# Residue swaps in a nanobody designed against IgGFc-binding protein

The target was human IgGFc-binding protein (FCGBP).

Target sequence: AECQAWGDPHYVTLDGHRFNFQGTCEYLLSAPCHGPPLGAENFTVTVANEHRGSQAVSYTRSVTLQIYNHSLTLSARWPRKLQVDGVFVTLPFQLDSLLHAHLSGADVVVTTTSGLSLAFDGDSFVRLRVPAAYAGSLCGLCGNYNQDPADDLKAVGGKPAGWQVGGAQGCGECVSKPCPSPCT

Starting nanobody, numbered sequentially along the chain: EVQLLESGGGEVQPGGSLRLSCAASGFTFSWYAINWYRQAPGKQREWVSTITSEGDTYYAESVKGRFTISRDNAKNTLYLQMSSLRAEDTAVYYCARDFYSESGYTYWGQGTLVTVKP

All structures were modeled, so every effect on binding is a prediction and not a measurement.

1. The first variant put arginine in place of Tyr100 in the nanobody's CDR3, and it probably ranked worse than the starting design. Tyrosine had rested against target Arg77, whereas arginine lay against target Arg52 and formed a backbone hydrogen bond with it. Binder Asp98 gained a salt bridge to Arg52, but it lost contacts with target Gly53 and Ser54 and approached the like charge of target Asp123, which may have offset the gain. The starting design remained the incumbent.

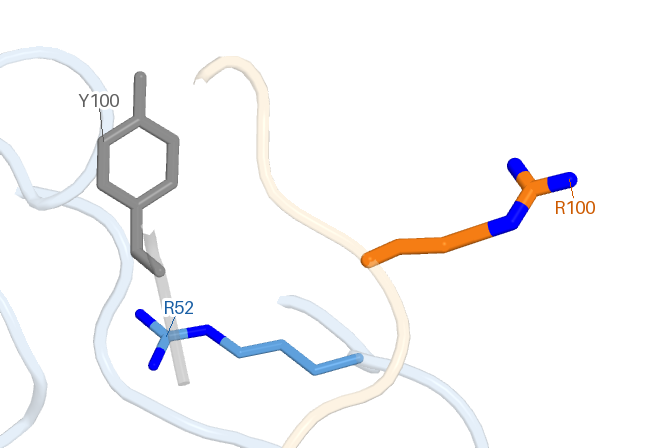
Arginine (orange) in place of Tyr100 (gray), with target Arg52 (blue) and the old binder overlaid on the new pose. Throughout, dashed lines are the polar contacts of just the one model drawn; the discussion ignores those that don't recur across predictions.

2. Tryptophan in place of Phe99 and glutamate in place of Ser101, both in CDR3, were together predicted to be neutral. Phenylalanine had only grazed target Arg52 and Asp123, while the larger indole settled against target Ala76 and Asp123. Glu101 found no lasting partner. Gains elsewhere came with losses, including contacts between binder Asp98 and target Ser54, so the changes may have canceled out. Neither swap was kept.

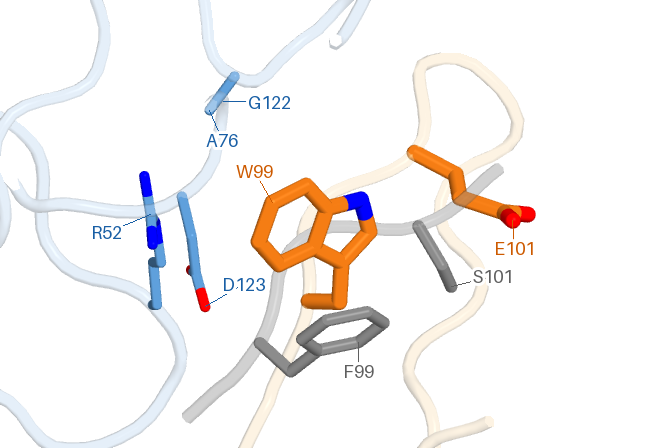
Tryptophan in place of Phe99 and glutamate in place of Ser101, with target Arg52, Ala76 and Asp123.

3. With asparagine in place of Tyr58 in CDR2, predicted affinity decreased. The tyrosine had covered target Ala56, and without it the nanobody could not be placed reliably. A short, polar amide is probably a poor substitute for an aromatic ring against a methyl group. Tyr58 stayed.

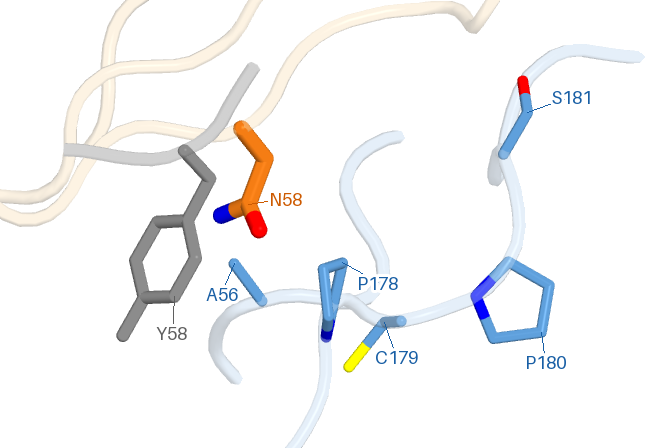
Asparagine in place of Tyr58, with target Ala56 and Pro178 through Ser181.

4. Tyrosine in place of Glu102 in CDR3 ranked worse. The glutamate had made no persistent contact, and the variant's binding position was uncertain, so the contacts offered no explanation. The starting design was retained.

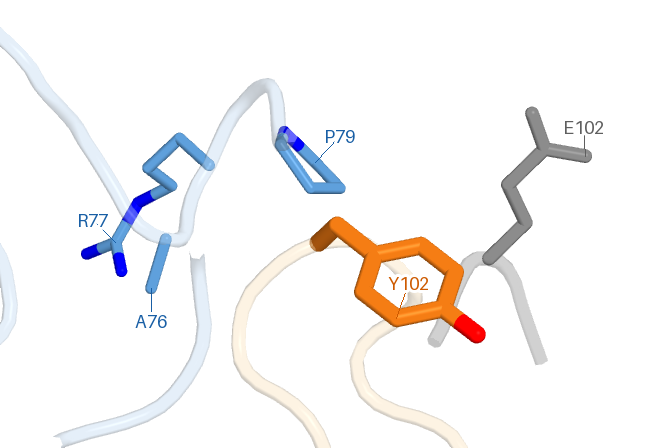
Tyrosine in place of Glu102, overlaid beside target Ala76, Arg77 and Pro79.

5. When lysine in place of Asp56 in CDR2 accompanied tyrosine in place of Glu102, computed binding went up. Tyr102 hydrogen-bonded to target Glu50 and Arg77 and lay against the arginine, a setting suited to a flat ring with a polar tip. Binder Phe99 also gained a backbone hydrogen bond to target Arg52. Neither residue at binder position 56 engaged the target, yet the lysine was the only difference from variant 4, suggesting an indirect effect, perhaps through charge. This variant became the incumbent.

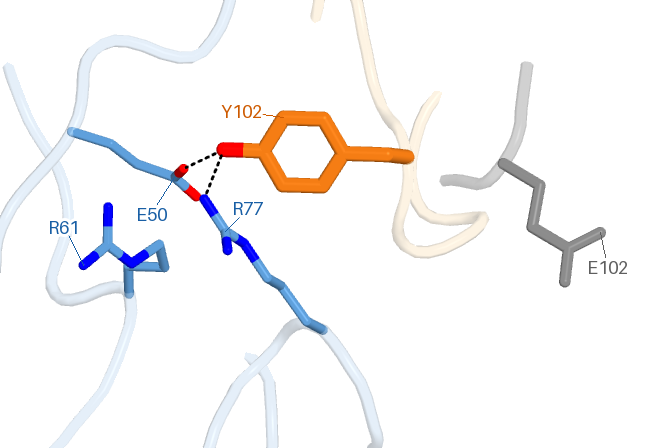
Tyrosine in place of Glu102, with target Glu50, Arg61 and Arg77.

6. Arginine in place of Tyr100 with tryptophan in place of Ser103, both in CDR3, was predicted to be deleterious. The old residues had only brushed the target. Trp103 now leaned on target Arg52, and Arg100 formed a salt bridge to target Glu50, but in doing so sat near target Arg61 and Arg77. Repulsion there may have outweighed the new contacts, although the tryptophan could also have contributed. Both swaps were dropped.

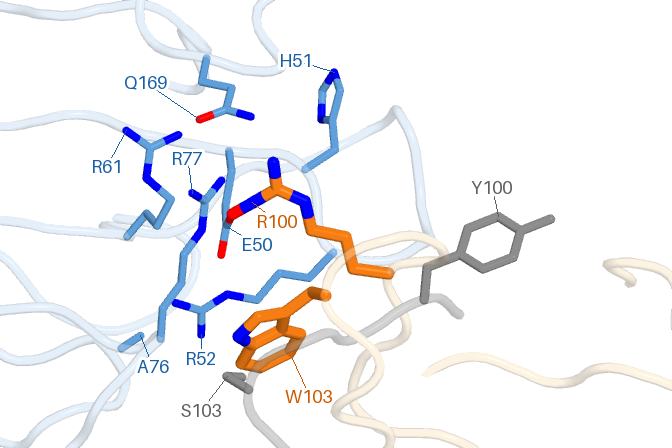
Arginine in place of Tyr100 and tryptophan in place of Ser103, with target Glu50, Arg52, Arg61 and Arg77.

7. The next variant combined lysine in place of Thr28 in CDR1, arginine in place of Tyr100 and glutamate in place of Ser101. Predicted affinity increased. This time Arg100 paired with target Asp123 and lay along target Arg52, despite their like charges. Asp123 may have been a more favorable partner than target Glu50, with its basic neighbors. Binder positions 28 and 101 made no lasting contact before or after, but the gain could not be assigned to any one swap. All three entered the incumbent.

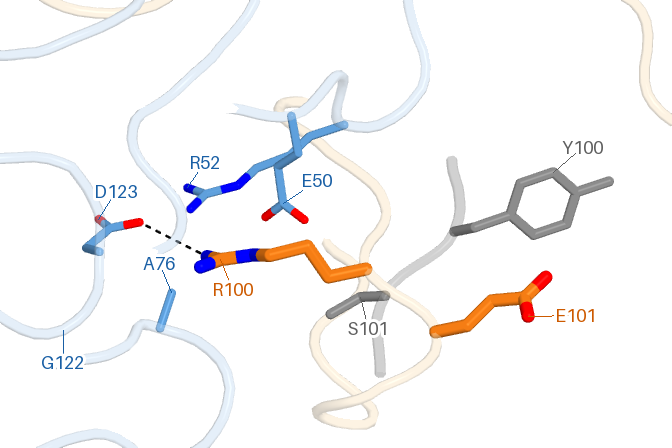
Arginine in place of Tyr100 and glutamate in place of Ser101, with target Glu50, Arg52 and Asp123.

8. Arginine in place of Ala33 and threonine in place of Asn35 in CDR1, with tryptophan in place of Asp98 in CDR3, ranked far worse. Ala33 had fitted against target Asp8 and Val57, its backbone hydrogen-bonding to target Asp8 and Tyr59. Asp98 had met target Arg52, and Asn35 had skimmed target Ser54. No dependable complex emerged, possibly because bulky side chains could not fit where small ones had sat. The incumbent stood.

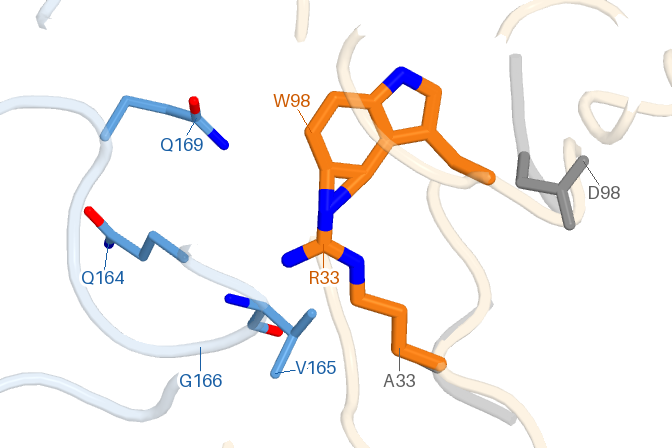
Arginine in place of Ala33 and tryptophan in place of Asp98, overlaid beside target Gln164, Val165, Gly166 and Gln169.

9. With threonine in place of Trp31 and lysine in place of Tyr32 in CDR1, plus valine in place of Tyr102, computed binding went down sharply. Trp31 had nestled against target Trp6 and Phe125, Tyr32 had hydrogen-bonded to target Asp123 and Ser124, and Tyr102 had bonded to target Glu50. The variant had no well-defined binding mode, plausibly because it lacked these broad rings and their polar groups. It was discarded.

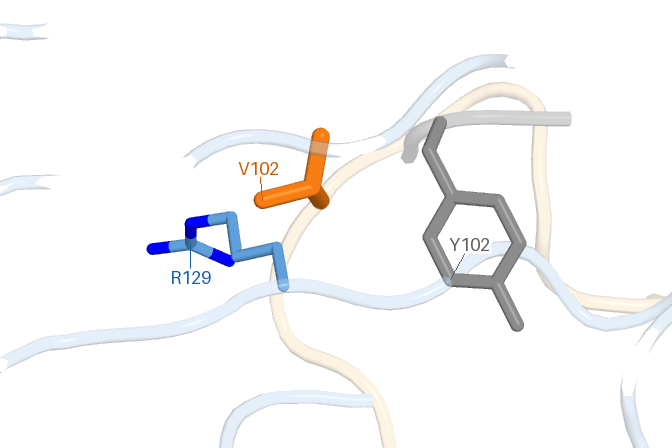
Valine in place of Tyr102, overlaid beside target Arg129.

10. Arginine in place of Lys28 was combined with four CDR3 swaps: leucine in place of Phe99, tyrosine in place of Ser103, threonine in place of Tyr105 and lysine in place of Thr106. Predicted affinity increased slightly. Unlike the serine, Tyr103 reached target Trp78 and Pro79, both natural partners for an aromatic ring. Binder Arg100 switched its salt bridge from target Asp123 to Glu50, while binder positions 99 and 102 lost hydrogen bonds to target Arg52 and Glu50, respectively. The other three swapped positions had no steady partners. The new packing may have narrowly outweighed the losses, and all five swaps were carried forward.

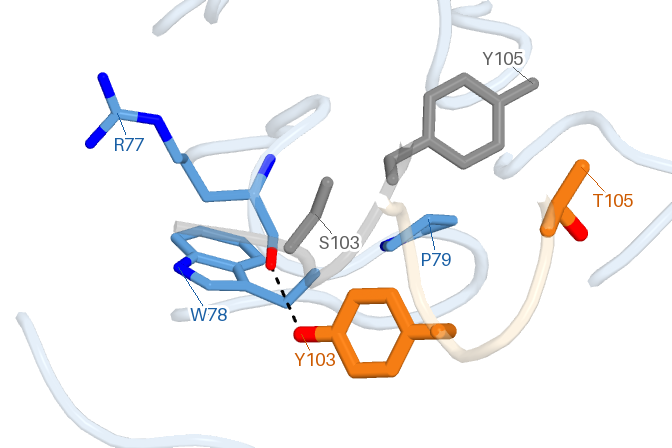
Tyrosine in place of Ser103 and threonine in place of Tyr105, overlaid beside target Arg77, Trp78 and Pro79.

11. Tryptophan in place of Ala33, with isoleucine in place of Leu99 and aspartate in place of Tyr107 in CDR3, was predicted to be strongly deleterious. The complex could not be modeled with confidence. Leu99 and Tyr107 had made only glancing contact with target Arg52 and Asp123, whereas Ala33 had sat closely against target Val57. As in variant 8, crowding at position 33 was a plausible but unisolated cause. None of the swaps was kept.

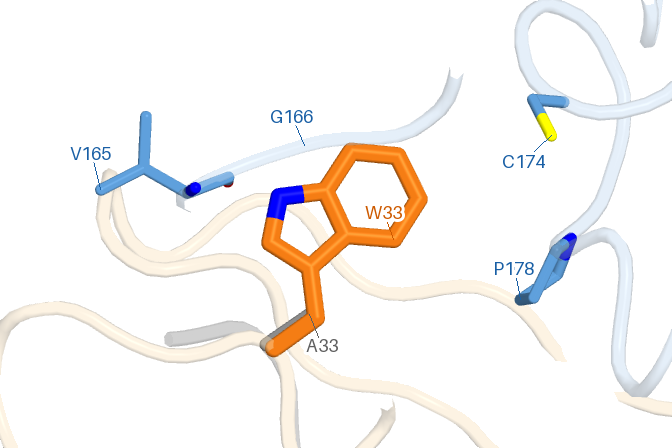
Tryptophan in place of Ala33, overlaid beside target Val165, Gly166, Cys174 and Pro178.

12. Alanine in place of Trp31, with asparagine in place of Ser53 and leucine in place of Tyr58 in CDR2, ranked far worse. The swaps removed the rings that had met target Trp6, Phe125 and Ala56, along with the serine hydroxyl bonded to target Asp8 and His10. Any of these losses might explain why no reliable arrangement was found. The incumbent was unchanged.

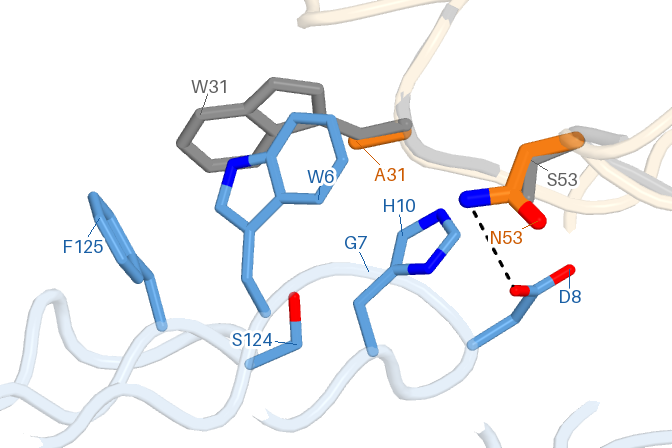
Alanine in place of Trp31 and asparagine in place of Ser53, with target Trp6, Asp8, His10 and Phe125.

13. Aspartate in place of Ser30 in CDR1 and glutamate in place of Thr105 left computed binding about the same. Neither position engaged the target before or after. Binder Leu99 gained a backbone hydrogen bond to target Arg52 while binder Tyr103 lost touch with target Pro79, perhaps an even exchange. The pair was not adopted.

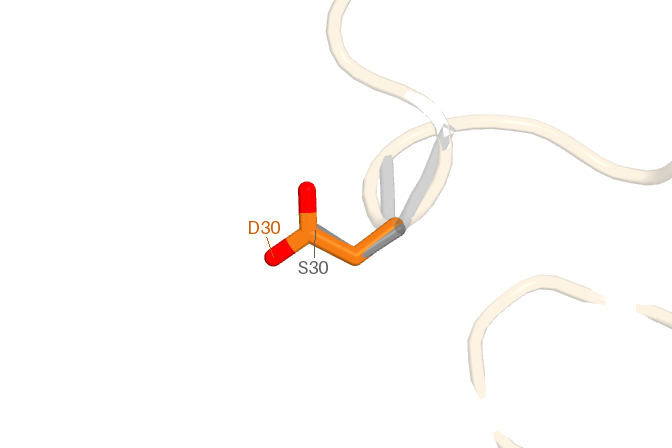
Aspartate in place of Ser30, with no target residue close enough to show.

14. Tyrosine in place of Phe27 and aspartate in place of Ser30 in CDR1, with aspartate in place of Gly104 in CDR3, ranked slightly better. None of these positions held a contact in either design, so the effect was presumably indirect. Binder Tyr37, in the framework, and Leu99 gained hydrogen bonds to the backbones of target Ser54 and Arg52, respectively, and binder Thr50 met target Ala56. Binder Arg100 lost its salt bridge to target Glu50. This variant became the incumbent.

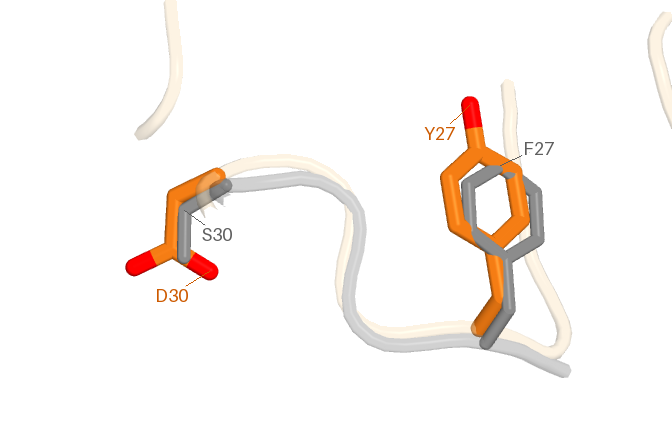
Tyrosine in place of Phe27 and aspartate in place of Ser30, with no target residue nearby.

15. With phenylalanine back in place of Tyr27 and glutamate in place of Thr105, predicted affinity decreased. Neither site bore directly on the target. However, the contacts just gained by binder Tyr37 and Thr50 disappeared, and binder Asp98 approached the like charge of target Asp123. How the swaps produced these shifts was unclear, and both were rejected.

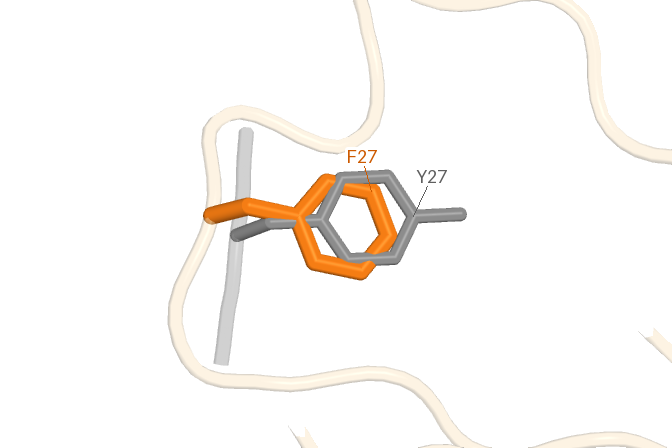
Phenylalanine in place of Tyr27, with no target residue in range.

Variant 14 was the best design overall and ranked far better than the start, although its predicted interface carried only moderate confidence.

Final sequence: EVQLLESGGGEVQPGGSLRLSCAASGYRFDWYAINWYRQAPGKQREWVSTITSEGKTYYAESVKGRFTISRDNAKNTLYLQMSSLRAEDTAVYYCARDLREYYDTKYWGQGTLVTVKP

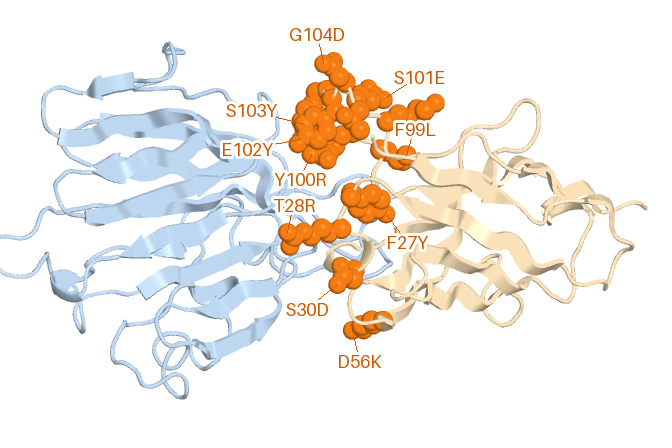
The final complex, with the target in pale blue, the binder in pale orange and side chains that differ from the start as orange spheres.

The predictions favored preserving the nanobody's CDR1 and CDR2 core: aromatic Trp31 against target Trp6 and Phe125, Tyr32 hydrogen-bonded to target Asp123 and Ser124, small Ala33 beside target Asp8 and Val57, polar Ser53 at target Asp8 and His10, and aromatic Tyr58 over target Ala56. In CDR3, they favored Arg97 and Arg100 paired with target Asp123, Asp98 and the backbone of residue 99 against target Arg52, and tyrosines at 102 and 103 around target Glu50, Ala76, Arg77 and Pro79. Arg100 and Tyr102 were favored only in particular combinations, as neither helped alone. The changes to avoid, judged mostly from combined swaps, were adding bulk at binder position 33, removing the rings at 31, 32 or 58, and placing a positive charge close to target Arg61 and Arg77.